The target was a cupin domain-containing protein.

Target sequence: MGMYRIFAGSDGESHIEELKLADHPELGAMTNVSEVKVQEFEGTRNMPLHPLPERRLIIHLSGEVEITTSDGAKQIFRAGDVRLMDDVTGKGHAHVDLTPSEAVYIILTD

Starting binder sequence: RAREARRRLREYIREFERKAAAASGRERRQWLDVIRRLKRYLRRLSDIFIYLVDSIIGGLSAAELLQELDNYENS

Structures and outcomes alike were computed, not measured, with each change judged from a predicted complex.

## Step 1: positions 73 and 74

With aspartate in place of Glu73 and arginine in place of Asn74, the binder's predicted hold on the target loosened. Both residues belonged to the binder's fourth helix. Glu73 had rested on target Pro53, its backbone hydrogen-bonded to target Arg56. Asn74 had touched target Phe41 and hydrogen-bonded to target Lys37, with backbone bonds to target Arg45 and Tyr105. The variant had no reliable pose, so its contacts could not be read, but arginine may have been unwelcome among those positive charges.

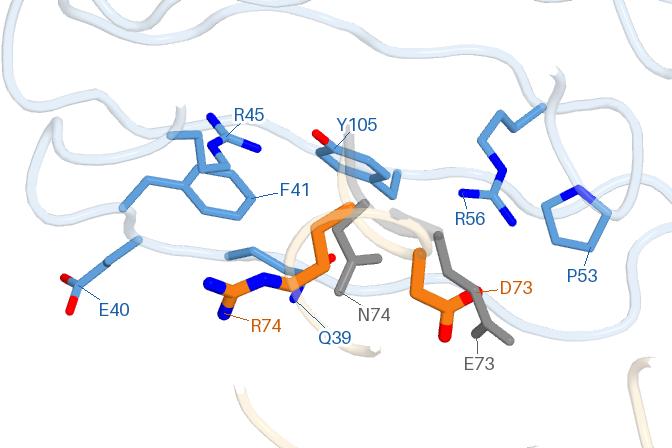
Arginine at 74 and aspartate at 73 near target Phe41, Arg45, Pro53 and Arg56, with old side chains gray, new ones orange and target residues blue. Throughout, dashed lines are the polar contacts of just the one model drawn; the discussion ignores those that don't recur across predictions.

## Step 2: positions 44 and 46

Lysine in place of Arg44 and isoleucine in place of Ser46 yielded a much looser predicted binder, with no dependable placement. Arg44, in the second helix, had formed a salt bridge with target Glu54, and the loop residue Ser46 had hydrogen-bonded to the backbone of target Val88. Lysine keeps the charge but offers fewer hydrogen bonds, while isoleucine lacks serine's hydroxyl. Either difference could have mattered.

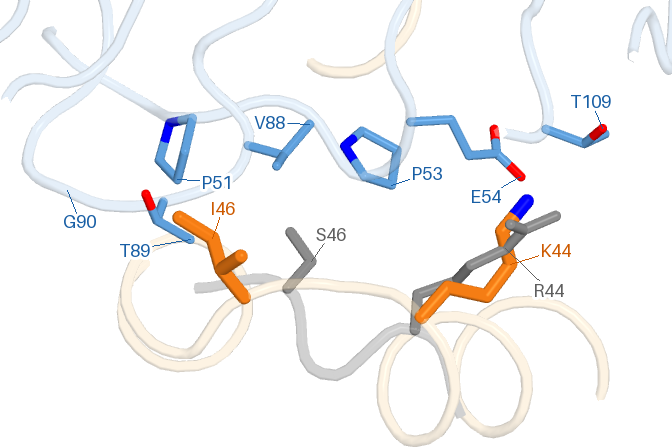
Isoleucine at 46 and lysine at 44, overlaid on the earlier pose near target Glu54 and Val88.

## Step 3: positions 40 and 75

Taken together, glutamine in place of Arg40 and leucine in place of Ser75 appeared to strongly disfavor predicted binding. Arg40 had made a second salt bridge to target Glu54. Ser75, the binder's last residue, had nestled against target Met47 and His95, its backbone bonded to target His93 and His95. No trustworthy pose remained; lost charge and a crowded chain end were both plausible causes.

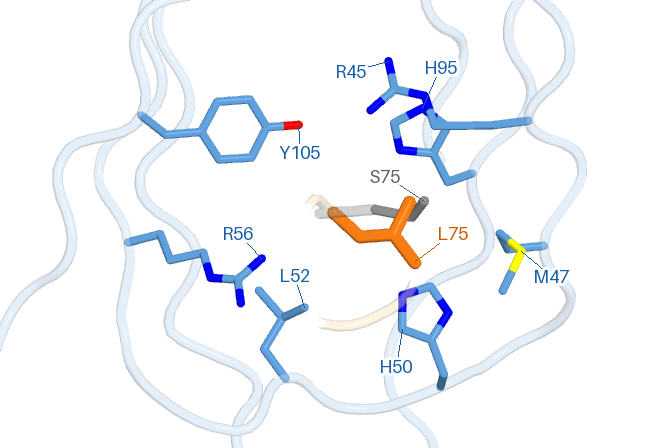
Leucine at 75 among target Met47, His50 and His95.

## Step 4: positions 41 and 51

The predicted verdict on arginine in place of Tyr41 and tryptophan in place of Tyr51 was sharply reduced binding. Tyr41 had only grazed target Pro53, and Tyr51, in the third helix, had no lasting target contact. Such sparse contacts did not explain why the pose became uncertain.

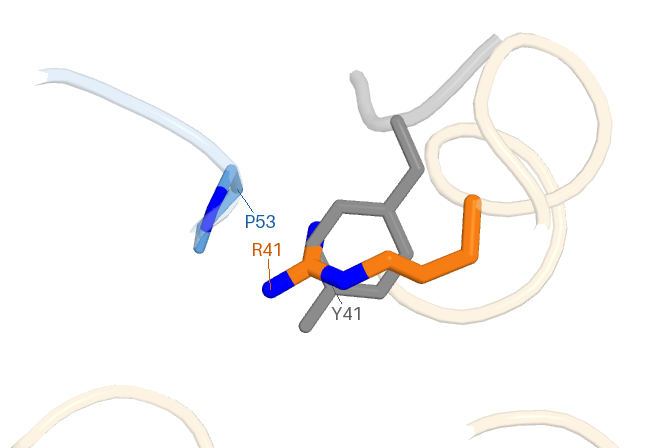
Arginine at 41 beside target Pro53.

## Step 5: positions 51 and 73

Of the working design and a variant with phenylalanine in place of both Tyr51 and Glu73, the better predicted binder was the working design, by far. The variant could not be placed reliably. Position 51 lost only a hydroxyl, whereas position 73 traded an acid for a bulky ring, perhaps a poor neighbor for target Arg56.

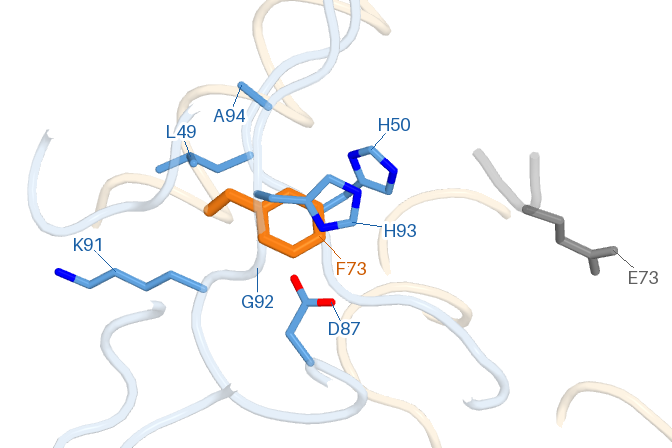
Phenylalanine at 73, overlaid on the earlier pose near target His50 and His93.

## Step 6: positions 72 and 73

With histidine in place of Tyr72 and leucine in place of Glu73, the modelled hold loosened greatly and the pose became doubtful. Tyr72 had lain against target Met47 and His50, its backbone bonded to the latter. A smaller, more polar ring might have covered that patch less well, though the simultaneous loss of charge at 73 prevented any assignment of blame.

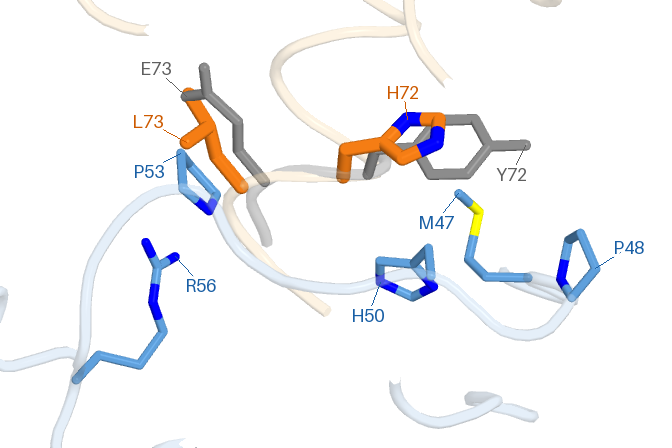
Histidine at 72 and leucine at 73 near target Met47, His50, Pro53 and Arg56.

## Step 7: positions 41 and 71

Phenylalanine in place of Tyr41 and valine in place of Asn71 gave a looser predicted binder, without a credible pose. Asn71 had leaned on target Met47. Valine is nonpolar like methionine, but its branch close to the backbone may have fitted badly here.

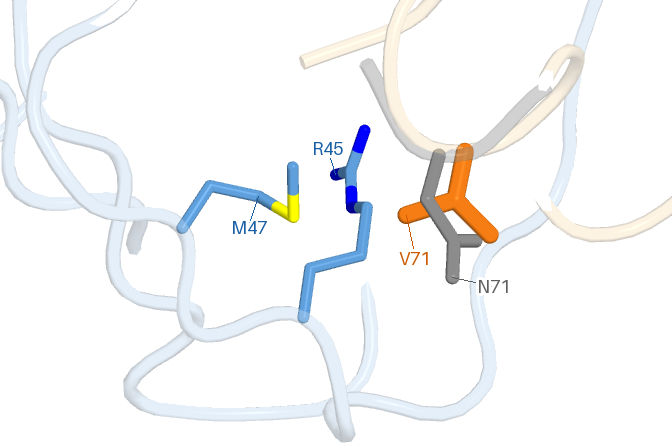
Valine at 71 beside target Arg45 and Met47.

## Step 8: positions 41 and 48

As a pair, phenylalanine in place of Tyr41 and glutamine in place of Ile48 appeared to disfavor binding in the prediction, which left the placement unresolved. Ile48, in the third helix, had sat against target Pro51, whose nonpolar ring offers an amide little. The phenylalanine, shared with the previous step, could also have contributed.

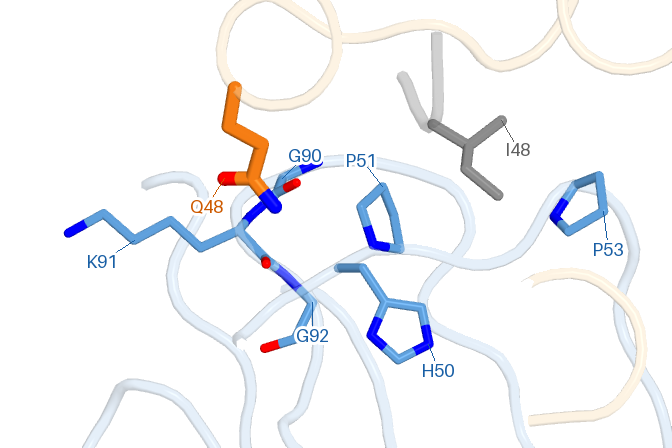
Glutamine at 48, overlaid on the earlier pose near target Pro51 and Gly90.

## Step 9: positions 44 and 71

The computed verdict on glutamate in place of Arg44 and tyrosine in place of Asn71 was reduced binding, again with an uncertain pose. Reversing the charge at 44 would be expected to turn attraction to target Glu54 into repulsion, and tyrosine may have been too large beside target Met47.

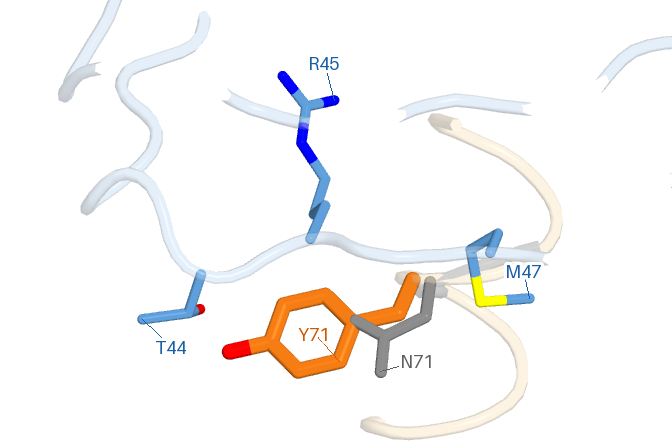
Tyrosine at 71 near target Thr44, Arg45 and Met47.

## Step 10: positions 45 and 49

Between the working design and a variant with alanine in place of Leu45 and tyrosine in place of Phe49, the variant was by far the better predicted binder. Neither old residue had touched the target consistently. Now Ala45, in the binder's loop, met target Pro53, and Tyr49, in the third helix, covered target Pro51, Leu52 and Pro53. Aromatic rings stack well on proline, and the smaller alanine may have allowed a closer approach.

Binder Arg40 also gained a hydrogen bond to target Ser34, and binder Arg44 reached target Thr109, although binder Glu73 came near the like charge of target Glu54. Both replacements entered the working design.

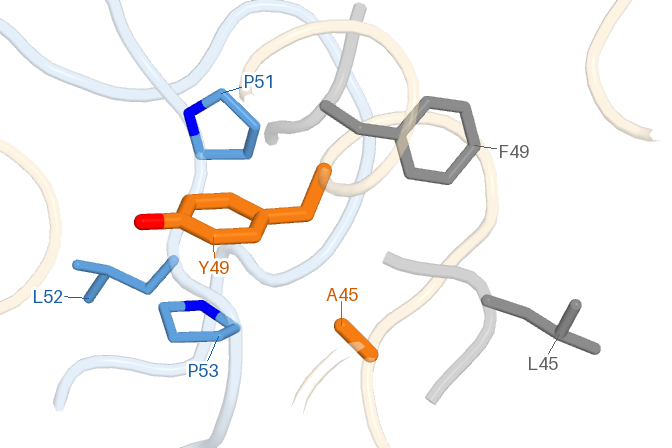
Tyrosine at 49 and alanine at 45 against target Pro51, Leu52 and Pro53.

## Step 11: positions 40 and 49

With glycine in place of Arg40 and phenylalanine in place of Tyr49, the predicted hold loosened. Glycine gave up arginine's hydrogen bond to target Ser34 and salt bridges to target Glu35 and Glu54, and binder Arg44 stopped packing against that same Glu54. Phenylalanine touched the same target residues as tyrosine had. The lost arginine therefore seemed the likelier cause, though the hydroxyl's role was not isolated.

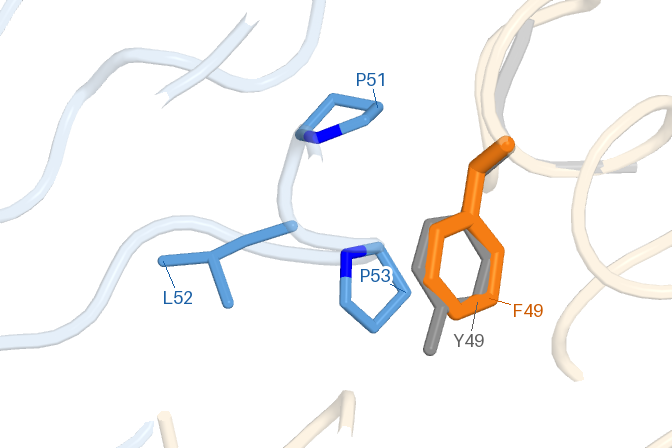
Phenylalanine at 49 against target Pro51, Leu52 and Pro53.

## Step 12: positions 41 and 48

Methionine in place of Tyr41 and alanine in place of Ile48 yielded a tighter predicted binder. Met41 gave up tyrosine's contact with target Pro53, while Ala48 kept target Pro51 and added target Thr89, suggesting that a small side chain settled better between those loops. The backbone of binder Ser75 gained a bond to target His50. Binder Arg40 lost its bond to target Ser34, but binder Glu73 no longer sat close to target Glu54. Both replacements were carried forward.

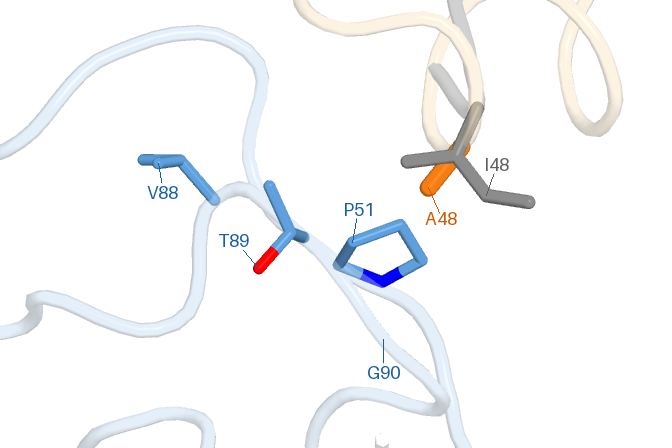
Alanine at 48 beside target Pro51 and Thr89.

## Step 13: positions 33 and 37

Together, glutamate in place of Asp33 and glutamine in place of Arg37 appeared to weigh heavily against predicted binding. Neither second-helix position touched the target steadily, before or after. Binder Ser75 lost its contact with target Met47 and traded its backbone bond to target His50 for a side-chain one, but these distant shifts did not readily explain so large a drop.

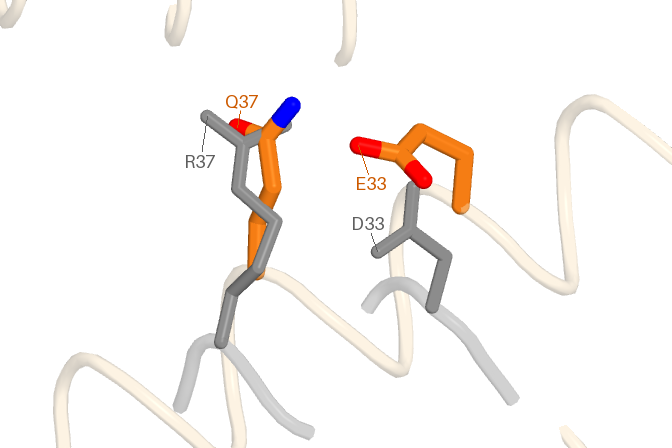
Glutamate at 33 and glutamine at 37, with no target residue near enough to draw.

## Step 14: positions 48 and 73

The modelled verdict on methionine in place of Ala48 and threonine in place of Glu73 was greatly reduced binding. Met48 only brushed target Pro51 and Gly90 and lost target Thr89, consistent with a site that preferred something small. Thr73 kept glutamate's contacts with target Pro53 and Arg56, though not its charge. Binder Arg40 regained target Ser34, while binder Ser75 lost its backbone bond to target His50.

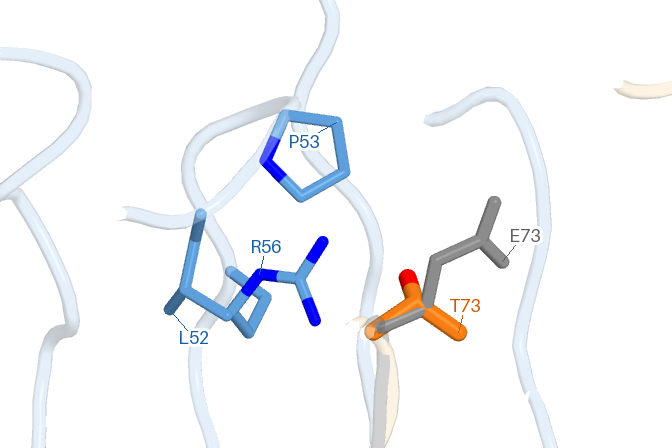
Threonine at 73 near target Leu52, Pro53 and Arg56.

## Step 15: positions 73 and 75

Against a variant with methionine in place of Glu73 and arginine in place of Ser75, the working design was much the better predicted binder. The variant found no convincing pose. Ser75 had fitted among target Met47, His50, His93 and His95, where arginine, like leucine earlier, may have lacked room. Removing the acid near target Arg56 could also have hurt.

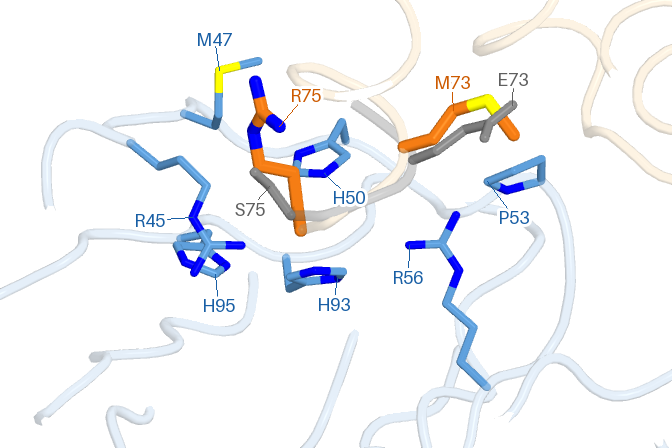
Arginine at 75 and methionine at 73 near target Met47, His50, Arg56 and His95.

## Step 16: positions 44 and 49

With phenylalanine in place of Arg44 and arginine in place of Tyr49, the predicted hold loosened drastically, leaving no reliable pose. Arg44 had paired with target Glu54 and hydrogen-bonded to the backbone of target Thr109, neither of which a phenyl ring can do. Arginine at 49 probably also suited the target's nonpolar Pro51 to Pro53 stretch less well than a ring.

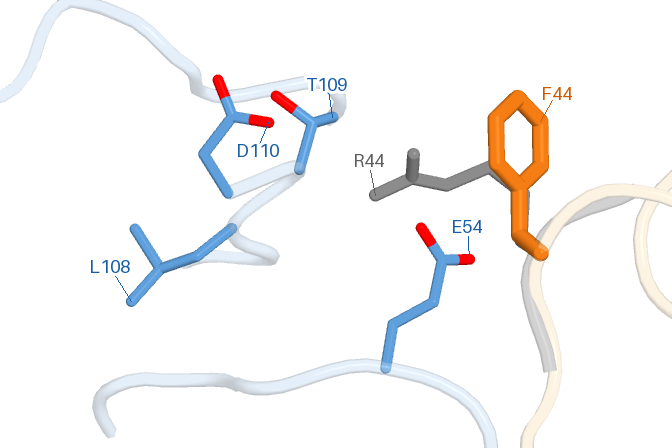
Phenylalanine at 44, overlaid on the earlier pose near target Glu54 and Thr109.

## What the predictions favored

The best design came from step 12 and carried Met41, Ala45, Ala48 and Tyr49. It had a confidently modelled interface and was predicted to bind far better than the start.

Final binder sequence: RAREARRRLREYIREFERKAAAASGRERRQWLDVIRRLKRMLRRASDAYIYLVDSIIGGLSAAELLQELDNYENS

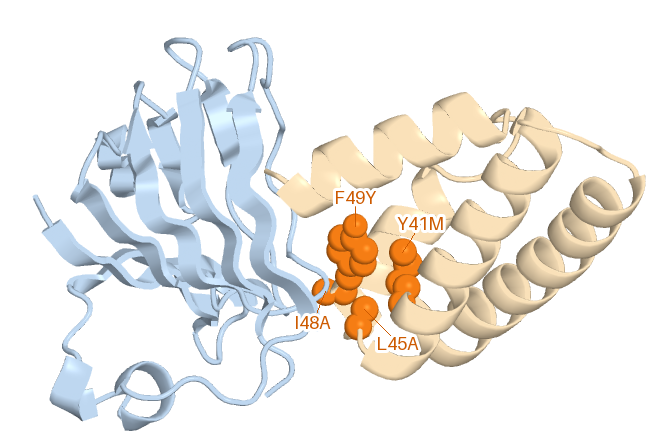
The final complex, with the target pale blue, the binder pale orange and side chains that differ from the start as orange spheres.

Because replacements came in pairs, individual preferences remained inferences. Over the target's Pro51 to Pro53 loop, the predictions favored an aromatic ring at binder position 49 and small side chains at 45 and 48. They favored arginines at 40 and 44 facing target Glu54, and serine at 46 to bond with the backbone of target Val88.

They also favored leaving the binder's end intact: Asn71 and Tyr72 on target Met47, Glu73 by target Pro53 and Arg56, Asn74 bonded to target Lys37, and a small Ser75 among the target's histidines. Every variant that altered this stretch fared worse. The other changes to avoid, by these predictions, were removing either arginine, putting a long side chain at 48, and assuming that positions away from the interface could be changed freely.